Interviewer: The target is an archaeal DUF2283 domain-containing protein: MNKFNFDYSEYSDILHIHKDGYVTKGSAEVGDFTLDFDSNEEIVGIEIENASEFFNNLDIDKVSLNEMKGAEFVIDKRNPQCNLIFLKLQLQNSIKKIPIPMPVVA

The starting binder is a nanobody, numbered sequentially along its chain: QVQLVESGGGSVQAGGSLRLSCAASGQTSSIRTVGWFRQAPGKEREGVAALITSDGSTYYADSVKGRFTVSLDNAKNTVYLQMNSLKPEDTALYYCAAARLRIRGPDLEGLYDYWGQGTQVTVSA

Predicted structure:
Amino acid sequence: MNKFNFDYSEYSDILHIHKDGYVTKGSAEVGDFTLDFDSNEEIVGIEIENASEFFNNLDIDKVSLNEMKGAEFVIDKRNPQCNLIFLKLQLQNSIKKIPIPMPVVA
Amino acid sequence: QVQLVESGGGSVQAGGSLRLSCAASGQTSSIRTVGWFRQAPGKEREGVAALITSDGSTYYADSVKGRFTVSLDNAKNTVYLQMNSLKPEDTALYYCAAARLRIRGPDLEGLYDYWGQGTQVTVSA
Repeated sequence: MNKFNFDYSEYSDILHIHKDGYVTKGSAEVGDFTLDFDSNEEIVGIEIENASEFFNNLDIDKVSLNEMKGAEFVIDKRNPQCNLIFLKLQLQNSIKKIPIPMPVVA
Repeated sequence: QVQLVESGGGSVQAGGSLRLSCAASGQTSSIRTVGWFRQAPGKEREGVAALITSDGSTYYADSVKGRFTVSLDNAKNTVYLQMNSLKPEDTALYYCAAARLRIRGPDLEGLYDYWGQGTQVTVSA
């Protein structure tokens, strides 16, 4: 499993998850997310703005985000019209797996 | 959907200037980024410049930074690439491309949804 770096800032309310050892060559904004891409156009990082509001709708509060022990993501590309991002958050006392469908660009 | 038509290509001597135009028609309100790419004979297509339509942010490949300028005319739905101090190495087929995503960088061609057919730029020594 690839190692990830993550950071949640209570002041900015931004969660950033990035694959360790990968270099970002560019980024793209998709909805409320910013995706970082490497030179092979693979997603190597995700930034979520207003993270507390997003995760509160999934019953993950700001304290849990601030005490998070780990964060990873996996991109499911099996549907050619929609990428599905799976976040795996290791909270203080639980692990949450959150599917995030990306907007379809038609 | 969206149609892109490039114009303004031609032949010029090294040190000269050209301005390329990319006219967009169709559902242009969905476009968030316009990019310029180029392909020299026998080489892979490479990113040249990009402009984000909502705020005018621009990005350039290192090889053209300081010499090329991308700009937008909203009234005409046209993006321009001003190419100054041209070099023989700039000789290529230049493509305009448009994306529905805001792309912060001059590359990532796989994220572009619409492509023009290209306009030839030839720079002689």

Designer: Every structure and binding effect discussed here is computed, not measured.

Interviewer: How does L101Y + R104D + L111M, in the binder's CDR3, alter the interaction?

Designer: The predicted interaction is diminished. Neither the starting design nor this variant docks in a trustworthy way, so contacts cannot explain the drop. The starting design remains the incumbent, the best so far.

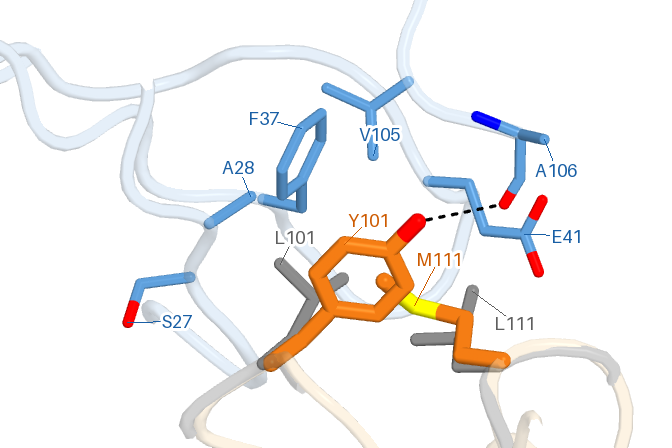
L101Y + L111M near target S27, A28, F37 and V105, with the old binder laid onto the new pose, old side chains gray, new ones orange and target residues blue. These views use one predicted model apiece and draw its polar contacts as dashes; only those that persist from model to model count as bonds in the text.

Interviewer: I need a binder at least as good as the incumbent. Does R100G + G110L + Y114R, also in CDR3, clear that bar?

Designer: No, it is predicted to fall short. The binder's placement is still uncertain, and no single mutation can be blamed.

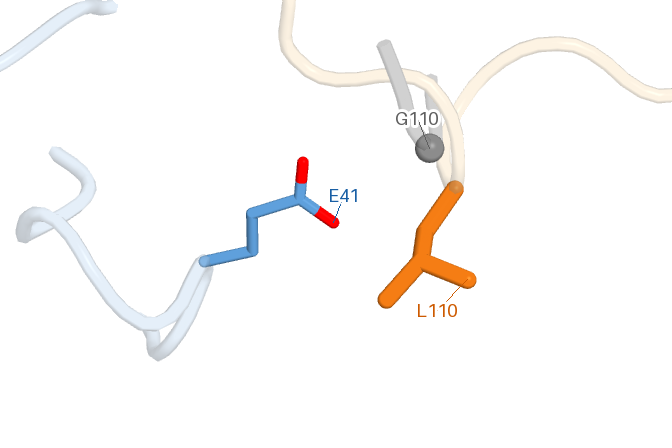
G110L with target E41.

Interviewer: Does L111I alone damage the interface?

Designer: Yes, predicted binding suffers. Isoleucine is about as hydrophobic as leucine but branches closer to the backbone. Shape may therefore matter here, though there is no reliable pose to show how.

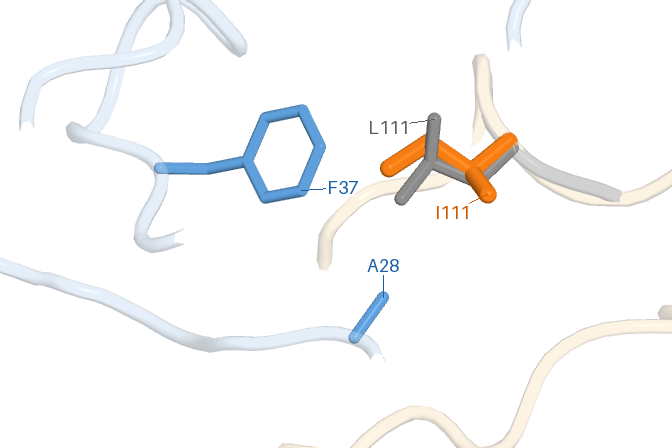
L111I with target A28 and F37.

Interviewer: Does R102K, in the same loop, do anything to binding?

Designer: Yes, it strengthens predicted binding, and a credible pose emerges. Binder K102 lies against target E29, and their backbones hydrogen-bond, as when a loop pairs with an exposed strand edge. Arginine has the same charge and backbone, so the contacts don't show why lysine is preferred, although its slimmer tip may fit more easily. This becomes the incumbent.

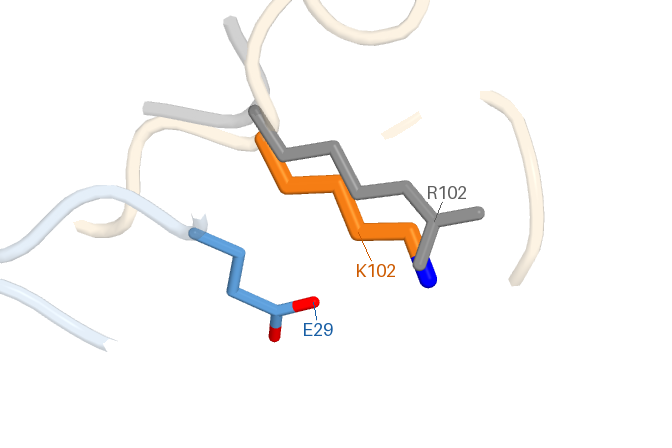
R102K with target E29.

Interviewer: What would you expect from D113G, toward the end of CDR3?

Designer: Expect roughly unchanged binding. Neither aspartate nor glycine keeps in contact with the target, which probably explains why the charge is dispensable. The incumbent stays.

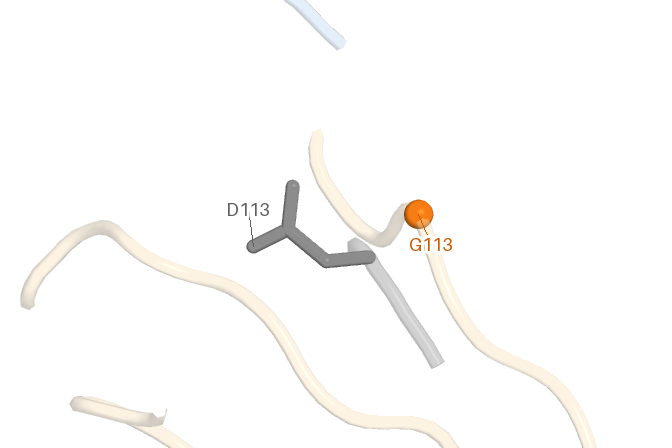
D113G, with no target residue close enough to draw.

Interviewer: What happens to affinity with L101R + D107N + L111Y + Y112K?

Designer: Predicted affinity falls sharply, and the pose becomes unreliable. In the incumbent, binder L101 rests on target V30, and L111 on target F37 and V105. Bringing a charge and a hydroxyl to those greasy surfaces could be costly. Binder D107 also gives up a salt bridge to target K25, though it sat close to the like-charged target E41. Binder Y112 had no lasting contact. These effects cannot be separated.

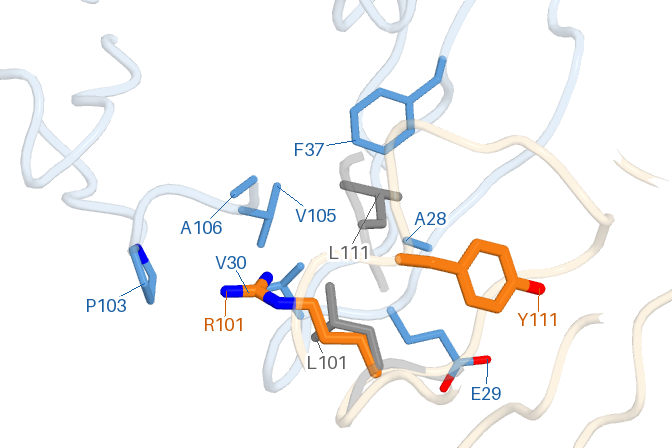
L101R + L111Y near target V30, F37 and V105, with the variant laid onto the earlier design's pose.

Interviewer: How does R104S alter the interaction?

Designer: It leaves the predicted binding about the same. Binder R104 makes a salt bridge with target E29 and a backbone hydrogen bond with target S27. Serine loses the bridge but keeps the backbone bond, suggesting that this position works mainly through its main chain. The incumbent keeps arginine.

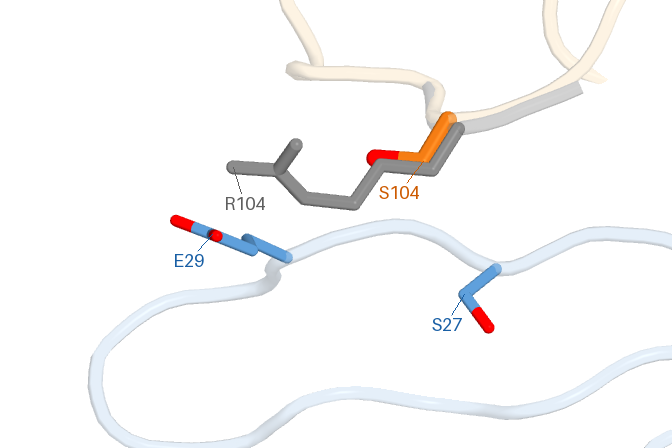
R104S with target S27 and E29.

Interviewer: Does I103H + L108H + Y112L match or beat the incumbent?

Designer: No, it is predicted to fall far short, with no dependable docking. Binder I103 only grazed target S27 and A28, while L108 leaned on target G26, F37 and E41. Polar histidine rings may suit these sites poorly. Binder Y112 lacked a steady contact, but could still influence the loop's shape.

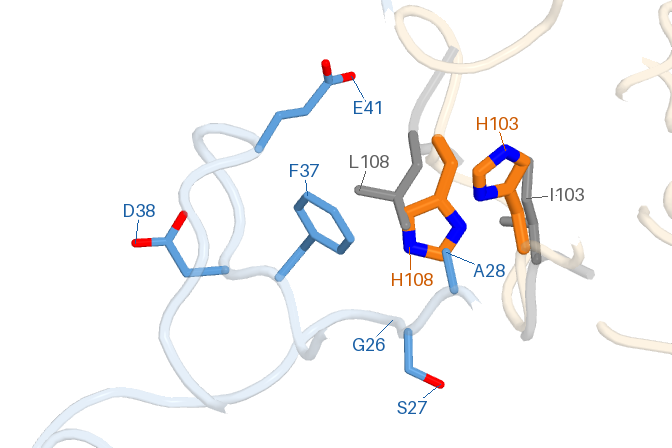
I103H + L108H near target S27, A28, F37 and E41, with the variant laid onto the earlier design's pose.

Interviewer: Would R104K + L108V + L111E harm the interface?

Designer: Yes, predicted binding suffers badly, and the pose is no longer trustworthy. Lysine keeps the charge that binder R104 offered target E29, while valine shortens the side chain that reached target F37 from 108. My main suspect is binder E111, since it would put a carboxylate where leucine covered target F37 and V105, but that mutation is not isolated.

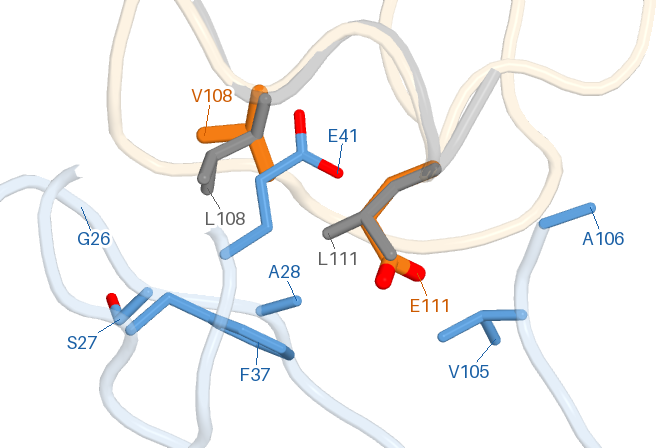
L108V + L111E near target F37, E41 and V105, with the variant laid onto the earlier design's pose.

Interviewer: Does L101F by itself affect binding?

Designer: Yes, it weakens predicted binding. Binder L101 sat against target V30, and with phenylalanine the placement turns uncertain. Both are hydrophobic, so perhaps the loop, as currently arranged, cannot accommodate the larger ring. The incumbent still carries only R102K.

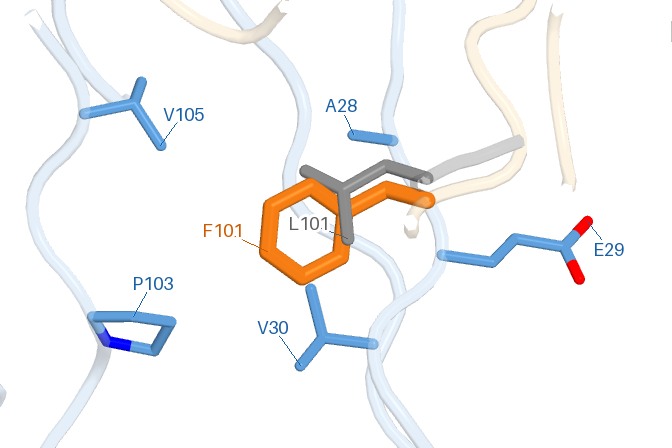
L101F with target V30, P103 and V105.

Interviewer: What would you expect from D107G + L108G + E109Q + L111F?

Designer: Expect much stronger binding, with a shifted pose. Where binder L111 touched target F37 and V105, F111 nestles among target A28, L35, F37 and I43, a hydrophobic patch well suited to an aromatic ring. Binder I103 now reaches target F37 too.

Binder G107 gives up the salt bridge to target K25 and merely brushes target F37 and E41. G108 trades leucine's packing for a backbone hydrogen bond to target E41, Q109 retains its own, and G110 loses one. Removing two acids near E41 plausibly eases repulsion, and the glycines may let the loop turn more tightly. The credit belongs to the set, which becomes the incumbent.

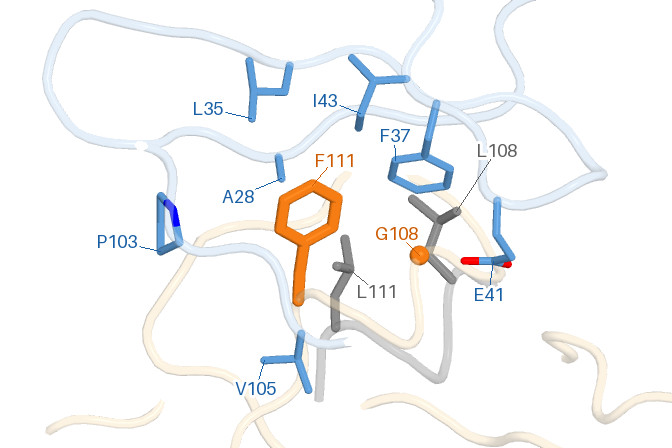
L108G + L111F with target A28, L35, F37, E41 and I43.

Interviewer: What happens to affinity with R104S + G110M + D113G?

Designer: Predicted affinity rises. Binder G110 scarcely met target E41 and V105, whereas methionine lies on target I43, extending the hydrophobic coverage. S104 again drops the salt bridge to target E29 while keeping the backbone bond to target S27. G113 lightly contacts target V105 and A106, and binder I103 settles onto target A28. Methionine is a plausible contributor, since the other two mutations were neutral singly, but that was before the pose shifted. All three carry forward.

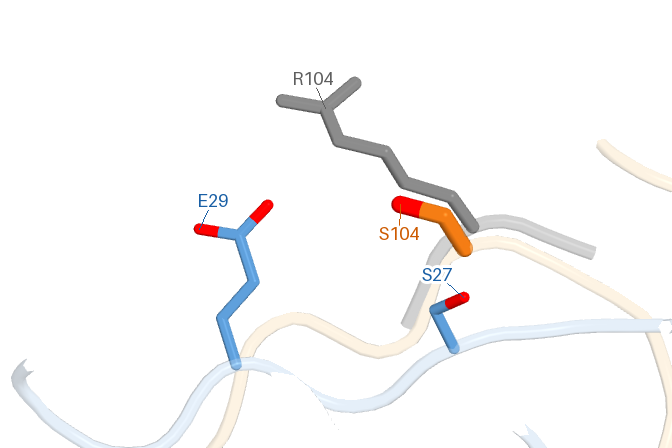
R104S with target S27 and E29.

Interviewer: How does S30I + R32K in CDR1, together with L101F, alter the interaction?

Designer: The predicted interaction is enhanced. Binder F101 keeps leucine's contact with target V30 and spreads onto target P103 and V105. Neither CDR1 position holds a contact before or after, though indirect effects are possible. L101F hurt on its own earlier, so its value seems to depend on context, perhaps the remodelled CDR3 or the CDR1 changes. This is the new incumbent.

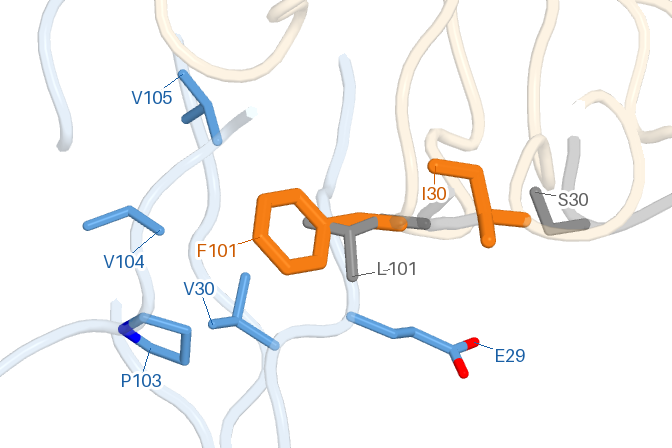
S30I + L101F with target V30, P103 and V105.

Interviewer: Is I103V + S104A + Y114R at least as good as that?

Designer: No, it is predicted to be weaker. The shorter binder V103 still touches target F37 but loses target A28. Binder Y114 rested on target A106, arginine there finds no stable partner, and binder R100 stops packing against A106 as well. Binder A104 preserves the backbone bond to target S27, so the lost packing is the likelier cause.

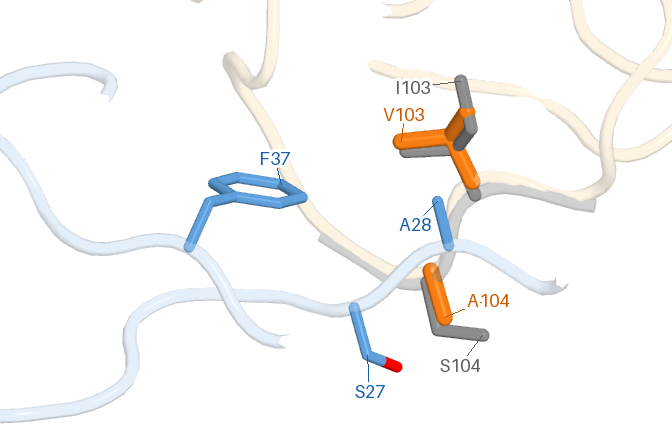
I103V + S104A with target S27, A28 and F37.

Interviewer: Does I103T + Y112L + Y114F damage the interface?

Designer: Yes, modelled binding suffers severely, and the docking becomes doubtful. Threonine would place a hydroxyl where binder I103 covered target A28 and F37, a plausible penalty. However, binder Y112, which skimmed target V105, also loses its ring, and Y114, against target A106, loses its hydroxyl. Both variants with Y112L fare very poorly, but both also put a polar residue at binder 103, so the cause stays open.

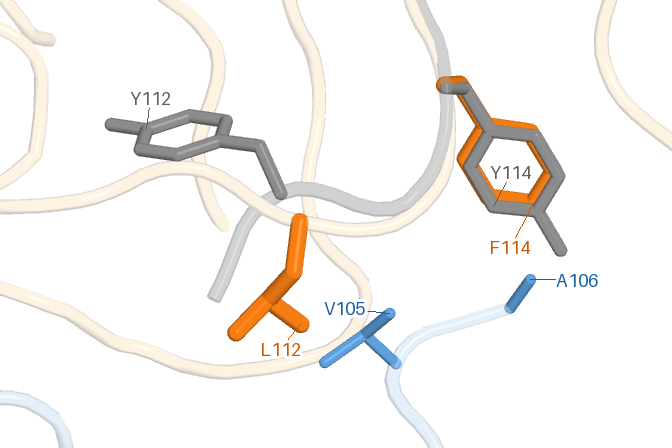
Y112L + Y114F near target V105 and A106, with the variant laid onto the earlier design's pose.

Interviewer: Does F101Y + M110E + F111W + Y114V change binding?

Designer: Yes, it weakens predicted binding, despite new contacts. Binder Y101 hydrogen-bonds to the backbone of target P103 but loses target V105. E110 leaves target I43, meets target K77 and N83, and brings a negative charge near target E41. W111 gains target N83 and M102 at the expense of target V30 and F37, and V114 hardly reaches target A106. Elsewhere, binder I30 picks up A106, and binder R100 moves its hydrogen bond from A106 to V105. The additions apparently fail to repay the lost packing and the repulsion.

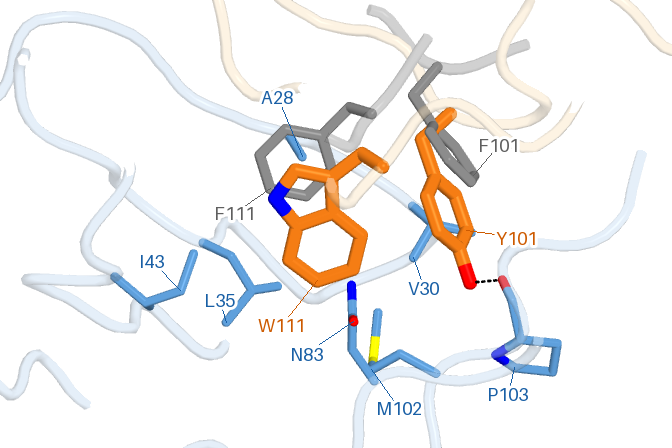
F101Y + F111W with target V30, L35, I43, M102 and P103.

Interviewer: Which design is best overall?

Designer: The incumbent combining S30I + R32K + L101F + R102K + R104S + D107G + L108G + E109Q + G110M + L111F + D113G. It has a confidently modelled interface and is predicted to bind far better than the starting design: QVQLVESGGGSVQAGGSLRLSCAASGQTSIIKTVGWFRQAPGKEREGVAALITSDGSTYYADSVKGRFTVSLDNAKNTVYLQMNSLKPEDTALYYCAAARFKISGPGGQMFYGYWGQGTQVTVSA

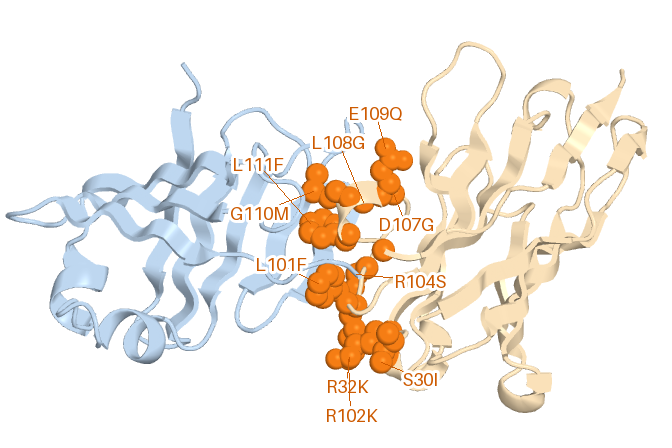
The final complex, with the target pale blue, the binder pale orange and side chains that differ from the start as orange spheres.

Interviewer: What does this target want from a binder?

Designer: The predictions favor a CDR3 that pairs with a target strand and covers the neighbouring hydrophobic surface. Binder K102 and S104 bond backbone to backbone with target E29 and S27. Lysine is preferred over arginine at 102, while 104 needs no charge. Binder F111 sits among target A28, V30, L35, F37 and I43, supported by nonpolar I103 and M110. With the loop in this arrangement, F101 covers target V30, P103 and V105, while binder R100 and Y114 hold target A106. Near target E41, the predictions favor an uncharged, glycine-rich stretch at binder 107 to 109 that offers backbone hydrogen bonds.

They disfavor acids near target E41, polar or charged side chains at binder 103 and 111, a shorter residue at 103, tryptophan at 111 and replacing Y114. Those warnings come from combined mutations, so each is an inference.